# A nanobody against archaeal ribosomal protein uL29

The target, large ribosomal subunit protein uL29 from Archaea: MKKIELKQMSKDQLMEKLVDLRKDLMRLNTQRATKTVPENPANIKNLRRNVARVLTFMKQKNSMEVKTEKK

The starting nanobody: QVQLVESGGGLVQAGGSLRLSCTASGRTSDIAIYAWFRQAPGKERDRVSAIVAFYPAGWYHDSVKGRFTISRDNAKNTVYLQMNSLKPEDTAVYYCAARDFSSPSGRDYYDYWGQGTQVTVSS

Backbone model:
């Protein structure tokens, strides 16, 4: 996934992309646990890298005033 | 199956603040996105803010940016909407909504909805 494609996405599109990337990670982790047809381990690393990139672009497009509440 | 219960609505003077809460129960590990919507009389329901359940990433409608803050407390399965500098045009029924990971991707579809909580901002 190219940085230029992410730069052109709206915040809403980036949020939906983040959900899609998470779905893919969950699917690949299940495949590894059940020993079905294996995916290349680099695919998981690439997905995690892409998650980090999406989060970075979401922060750039506006202050992401999203907080985890304390106790 | 997930249930959403909103609380924290009420009557407040313009310039005031309210904090809405949405507590999720049931199979909450399957939730991908939480969102707050609002609907004023005679208007369409509109998304105010959203937060993904697994990363600190969210979205705000331009009309509330800088005034409203979405947050979540994973331990309590609760999502909050802190509403500051309230204006009469913020008067609406506010709904909590959630989308399951199994649902198709897309901004317009939410699987679970709360019953709503009234927010009234007087001048």
């Amino acid at each position: 996934m190219k940085k230029i494609e992410l730069k052109q996405m709206s915040k809403d599109q980036l949020m939906e992309k983040l959900v899609d990337l998470r779905k893919d990670l969950m699917r690949l982790n299940t495949q590894r646990a059940t020993k079905t047809v294996p995916e290349n381990p680099a695919n998981i690393k690439n997905l995690r890298r892409n998650v980090a990139r999406v989060l970075t672009f979401m922060k750039q497009k506006n202050s992401m005033e999203v907080k985890t509440e304390k106790k | 199956q997930v249930q959403l219960v909103e609380s924290g609505g009420g009557l407040v003077q313009a310039g005031g603040s309210l904090r809405l809460s949405c507590t999720a129960s049931g199979r909450t590990s399957d939730i991908a996105i939480y969102a707050w919507f609002r609907q004023a009389p005679g208007k369409e329901r509109d998304r105010v803010s959203a937060i993904v359940a697994f990363y600190p990433a969210g979205w705000y409608h331009d009309s509330v940016k800088g005034r409203f803050t979405i947050s979540r407390d994973n331990a309590k399965n609760t999502v909050y909407l802190q509403m500051n500098s309230l204006k009469p045009e913020d008067t609406a029924v506010y709904y909590c909504a959630a989308r399951d990971f199994s649902s198709p991707s897309g901004r317009d579809y939410y699987d679970y909805w709360g019953q709503g909580t009234q927010v009234t901002v007087s001048s």

The site is helical. The target's M15, L18, V19, V51, L55 and M58 offer a hydrophobic surface, bordered by charged K11, D12, E16, D20, R22 and K23. The nanobody meets it mainly through its CDR2 and CDR3 loops.

All structures and changes in binding described here are computed, and no experiment has checked them. Each candidate is made from and compared with the template, the best design so far. Substitutions are always in the binder, and numbering runs sequentially along each chain rather than following an antibody scheme.

## CDR3 and CDR1

What does R107P do, given that this CDR3 arginine forms a salt bridge with the target's D12? Predicted binding is about the same, and the template stays. Proline only grazes the target's D12 and E16, so the bridge appears dispensable, perhaps because the binder's R47 also pairs with D12.

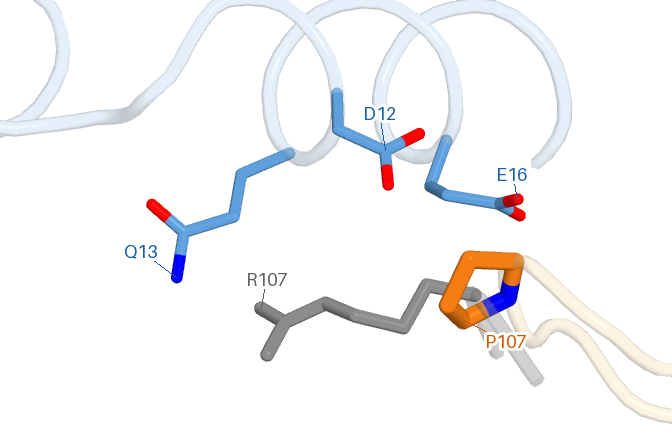
R107P near the target's D12, Q13 and E16, with the old side chain gray, the new one orange and target residues blue. Dashes in these pictures mark polar contacts in a single prediction; the description keeps to bonds found in a majority of the models.

How about I33H in CDR1, where isoleucine rests against the target's V19? This candidate is less likely to bind, by the model, and is set aside. It has no reliable pose to inspect, but a polar ring may be a poor partner for valine.

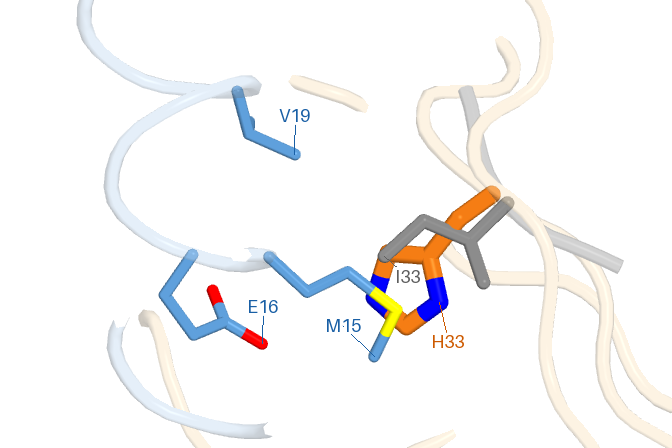
I33H beside the target's M15, E16 and V19.

## CDR2 and the neighboring loops

The binder's P56 has no consistent contact with the target, so can P56D add anything? Predicted binding hardly moves, and the template is unchanged. Aspartate brushes the target's K59. The binder's Y55 gains the target's R22 and its G58 backbone bonds to the target's N62, while its F54 leaves L18 and V19. These shifts may cancel out.

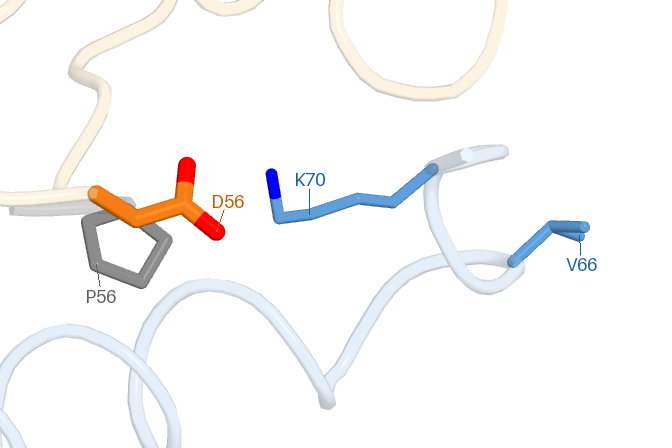
P56D with the target's V66 and K70.

What happens with A32P/F54W/P56A/R99D? Besides the free P56, this replaces A32, which skims the target's V19; F54, which lies on its L18, V19 and R22; and R99, which pairs with its E16. The set is predicted to weaken binding greatly and is dropped. No dependable pose emerges. Placing an acid opposite E16 could be repulsive, though any of the four may contribute.

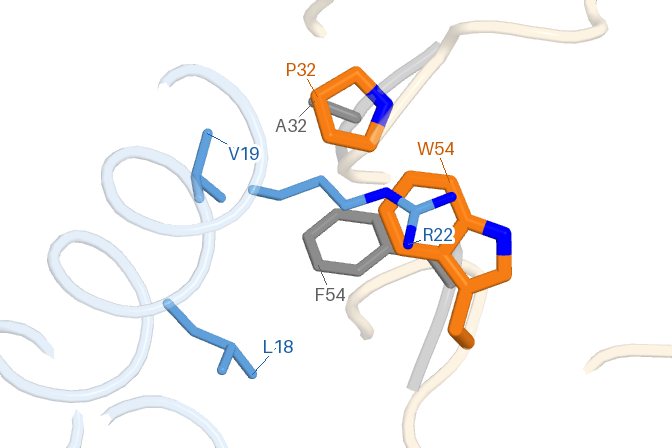
F54W and A32P, laid onto the earlier design's pose, near the target's L18, V19 and R22.

How does F54N/Y55S/A57T/R107Y fare? Along with F54 and R107, it changes Y55, which covers the target's L18, V51 and L55, and A57, which meets its M58. By the model, this candidate is less likely to bind, so the template stands. Its pose is uncertain, but exchanging two rings for small polar groups plausibly leaves the hydrophobic surface uncovered.

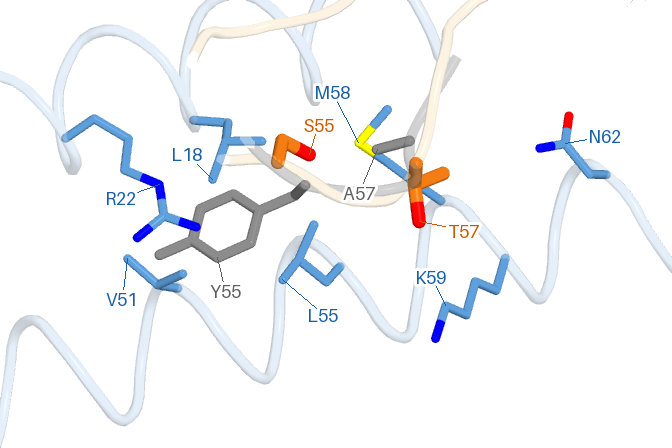
A57T and Y55S among the target's L18, V51, L55 and M58.

And F54L/Y55K/P104G/G106R, which changes the same two rings, plus P104, with no regular contact, and G106, just within reach of the target's E16? It is predicted to weaken binding sharply and is not kept. The model cannot place it with confidence. Lysine's charge may sit badly among hydrophobic residues, although the CDR3 substitutions could also alter that loop's shape.

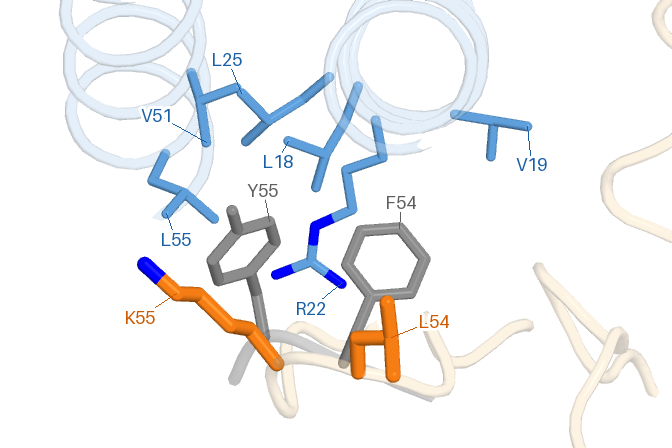
Y55K and F54L near the target's L18, R22, V51 and L55.

What should we expect of I33V/P56D/G58D/S105R? In the template, I33 meets the target's V19, P56 is free, G58 grazes the target's M58, and S105 hydrogen-bonds to its D20. This candidate is more likely to bind, by the model, and becomes the template.

The pose shifts. R105 forms a salt bridge with the target's D20, despite lying near the positive K23. D58 makes a backbone hydrogen bond with the target's K11, D56 rests on its K70, and V33 only skims its M15 and V19. The binder's Y55 adds the target's R22, while V52 and F54 lose the target's L18 and S103 loses its bond to K23. Better charge matching is a plausible reason, but no single substitution can take the credit.

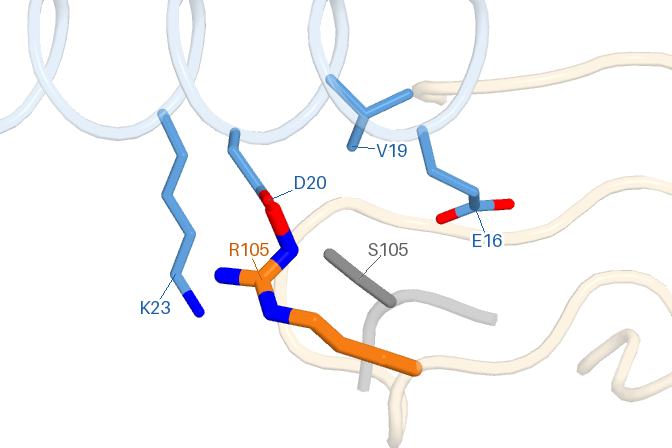
S105R with the target's E16, V19, D20 and K23.

## The M15 patch and CDR3

The binder's V52 now lies against the target's M15 alone, so what does V52L do? The substitution is predicted to strengthen binding and joins the template. Leucine touches both M15 and L18 of the target, suggesting that its extra carbon fills hydrophobic space more fully.

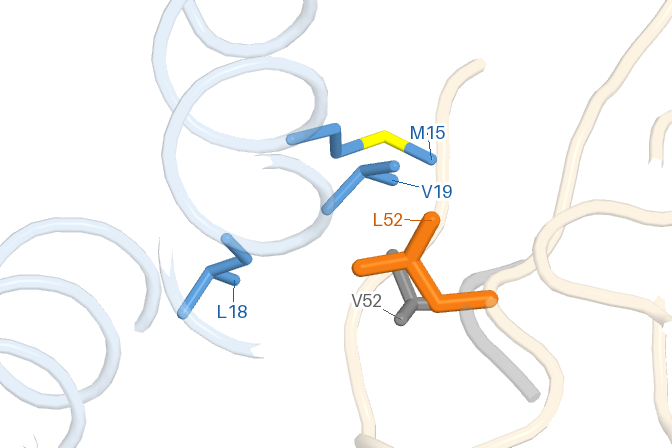
V52L beside the target's M15, L18 and V19.

Does S103G matter, now that this serine has no lasting contact with the target? The candidate is about as likely to bind, by the model, and the template keeps serine. Glycine makes no lasting contact either, which fits a side chain with little to do at the interface.

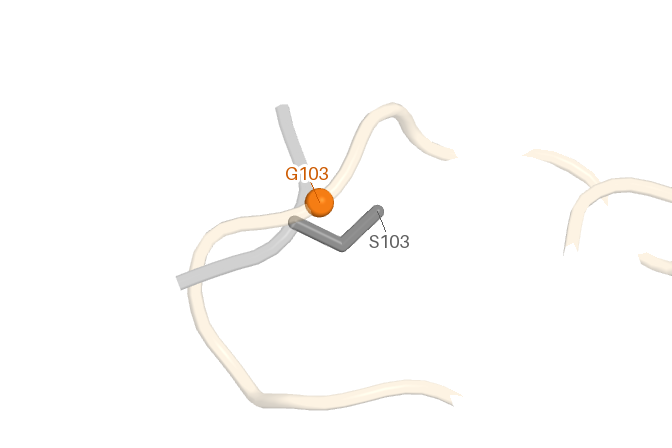
S103G, with no target residue close enough to be drawn.

What of F54Y/S103G/G106S/R107P? Here F54 leans on the target's R22, S103 is free, G106 brushes the target's E16, and R107 rests against that same glutamate. Together they are predicted to strengthen binding, and all four enter the template.

Y54 keeps the contact with R22, S106 still just reaches E16, and P107 settles on the target's D12. The binder's R105 now lies along the target's V19 and D20, still near K23. CDR3 may be seated better, but S103G and R107P each made little difference alone on earlier templates, and the source of the gain is unresolved.

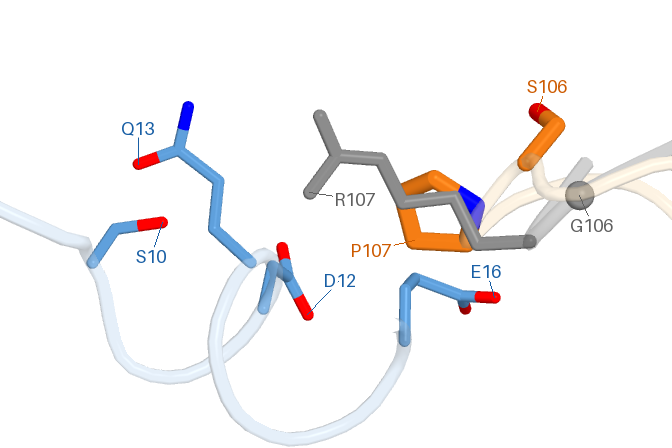
R107P and G106S near the target's S10, D12, Q13 and E16.

Where does L52Y/A57V/D58M/F101S lead? L52 covers the target's M15 and L18, A57 meets its M58, D58 has a backbone bond and now a salt bridge to its K11, and F101 spans its V19, R22, K23 and M26. The candidate is far less likely to bind, by the model, and is discarded. No trustworthy pose results. Crowding at 52 or 57, the missing acid and the loss of a broad aromatic contact are all possible causes.

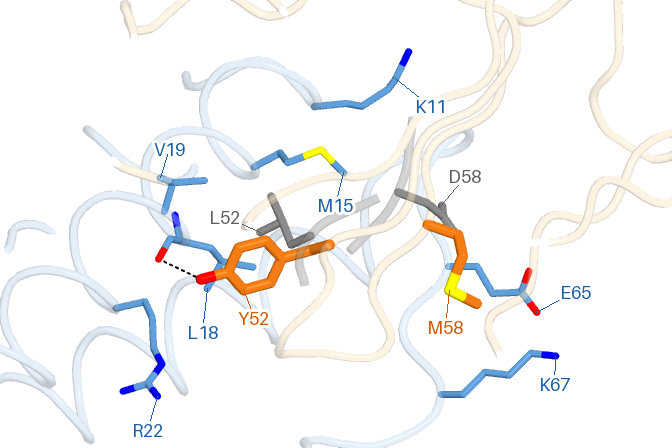
L52Y and D58M with the target's K11, M15, L18 and E65.

## CDR2 along the hydrophobic surface

The binder's Y55 touches the target's L18, R22, V51 and L55, so what follows from Y55L? It is predicted to weaken binding greatly, and tyrosine stays. Of those four partners, leucine retains only L55. New hydrogen bonds, from the binder's Y54 to the target's backbone and from its W59 to the target's D12, evidently do not compensate. Hydrophobicity without the ring's breadth seems insufficient.

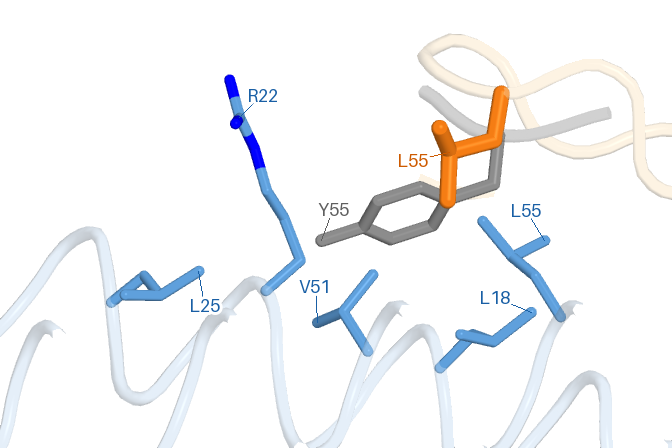
Y55L among the target's L18, R22, V51 and L55.

Does the longer side chain of Y55K behave differently against those same four residues? By the model, this candidate is also much less likely to bind, and the template holds. Lysine likewise keeps only the target's L55, while the binder's W59 loses the target's M15 and its R105 loses V19. Since uncharged leucine also fares poorly, the missing ring is a likelier common cause than charge.

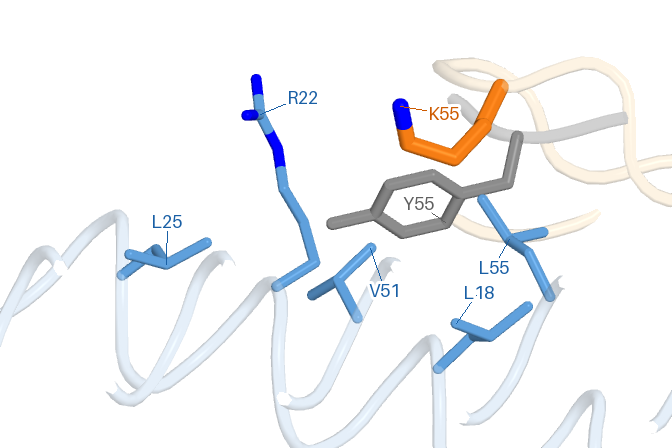
Y55K among the target's L18, R22, V51 and L55.

What about Y54F/Y55W/D58N/R105G? It alters the ring on the target's R22, the tyrosine with four partners, and the residues bridging to the target's K11 and D20. The combination is predicted to weaken binding severely and is left behind. Its pose is unreliable. Two salt bridges become impossible and tryptophan may be too bulky, but these effects cannot be separated.

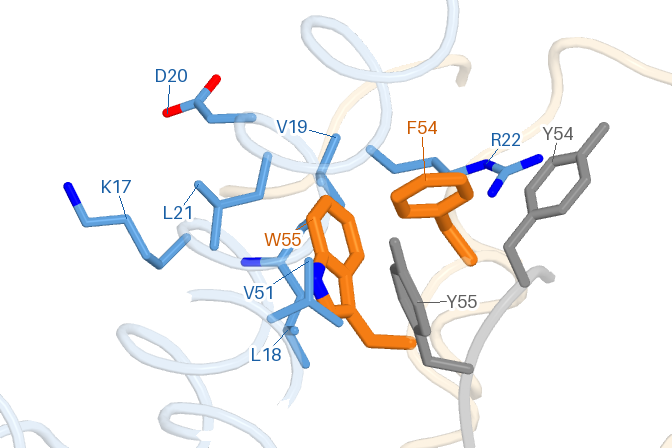
Y55W and Y54F, laid onto the earlier design's pose, near the target's L18, V19, R22 and V51.

What happens if L52V restores valine where leucine meets the target's M15 and L18? The candidate is far less likely to bind, by the model, so leucine remains. Valine still touches both residues, and the binder's W59 even gains contacts with the target's K11 and D12, so the contacts do not explain the drop. The direction agrees with V52L, hinting that leucine fits more snugly.

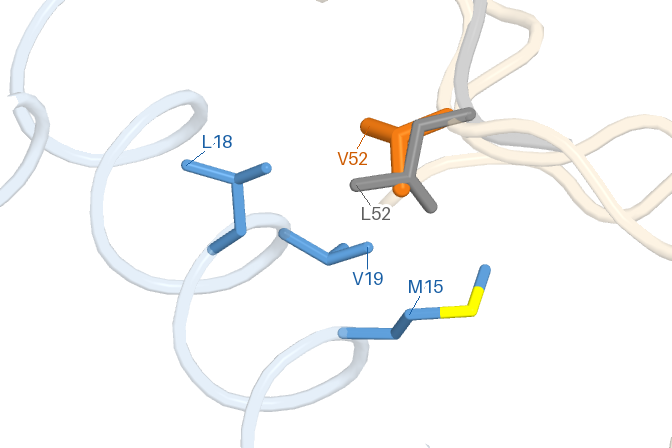
L52V beside the target's M15, L18 and V19.

How does A32P/L52M/Y54Q/Y55I compare? A32 now rests on the target's V19, L52 on its M15 and L18, Y54 on its R22, and Y55 on its L18, R22, V51 and L55. The set is predicted to weaken binding greatly and is not adopted.

P32 keeps V19, and M52 extends to V19 and R22. However, Q54 scarcely reaches R22, I55 loses L18 and V51, and the binder's W59 and F101 lose the target's M15 and V19, respectively. Losing the ring at 55 probably contributes, given the single substitutions there.

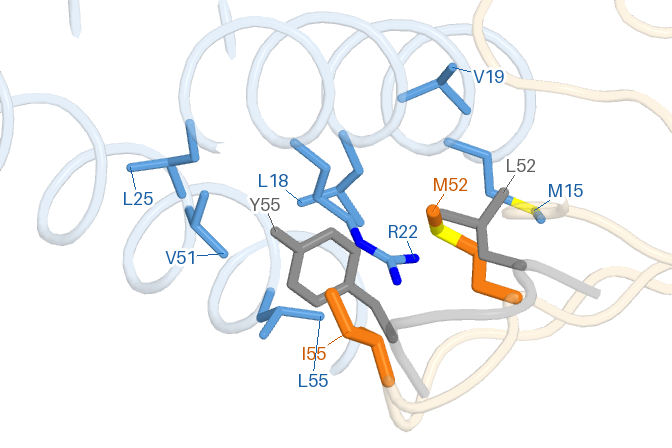
Y55I and L52M with the target's M15, L18, R22, V51 and L55.

## The whole interface

The best design overall carries I33V/V52L/F54Y/P56D/G58D/S103G/S105R/G106S/R107P. It is far more likely to bind than the start, by the model, although its predicted interface is only moderately certain.

Its sequence: QVQLVESGGGLVQAGGSLRLSCTASGRTSDIAVYAWFRQAPGKERDRVSAILAYYDADWYHDSVKGRFTISRDNAKNTVYLQMNSLKPEDTAVYYCAARDFSGPRSPDYYDYWGQGTQVTVSS

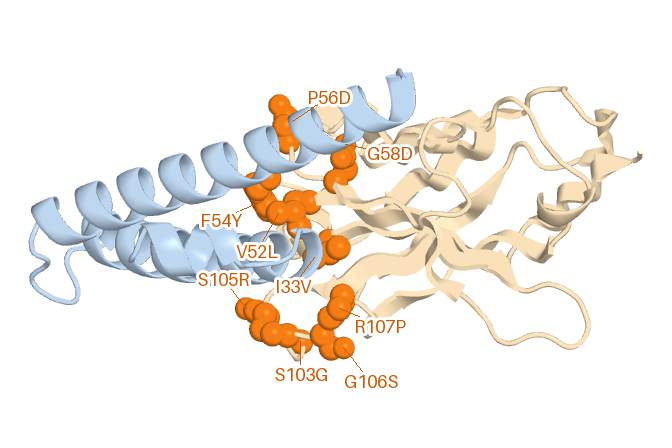
The final complex, with the target pale blue, the binder pale orange and side chains that differ from the start as orange spheres.

What does this target want from a binder? The predictions favor close coverage of its hydrophobic surface, most clearly by leucine at binder position 52, against M15 and L18, and tyrosine at 55, across L18, R22, V51 and L55. The binder's Y54, W59 and F101 add aromatic coverage, and its A32 and A57 make small hydrophobic contacts, though none of these is tested alone.

Around that core, the favored design matches charges: the binder's R47, D58, K65, R99 and R105 pair with the target's D12, K11, E65, E16 and D20, respectively. Their individual worth is unknown. Binder positions 56, 103 and 107 tolerate the single substitutions tried.

The predictions argue against histidine at 33, shortening leucine 52 to valine, and trading tyrosine 55 for leucine or lysine. They also disfavor combinations that strip away several rings or salt bridges at once.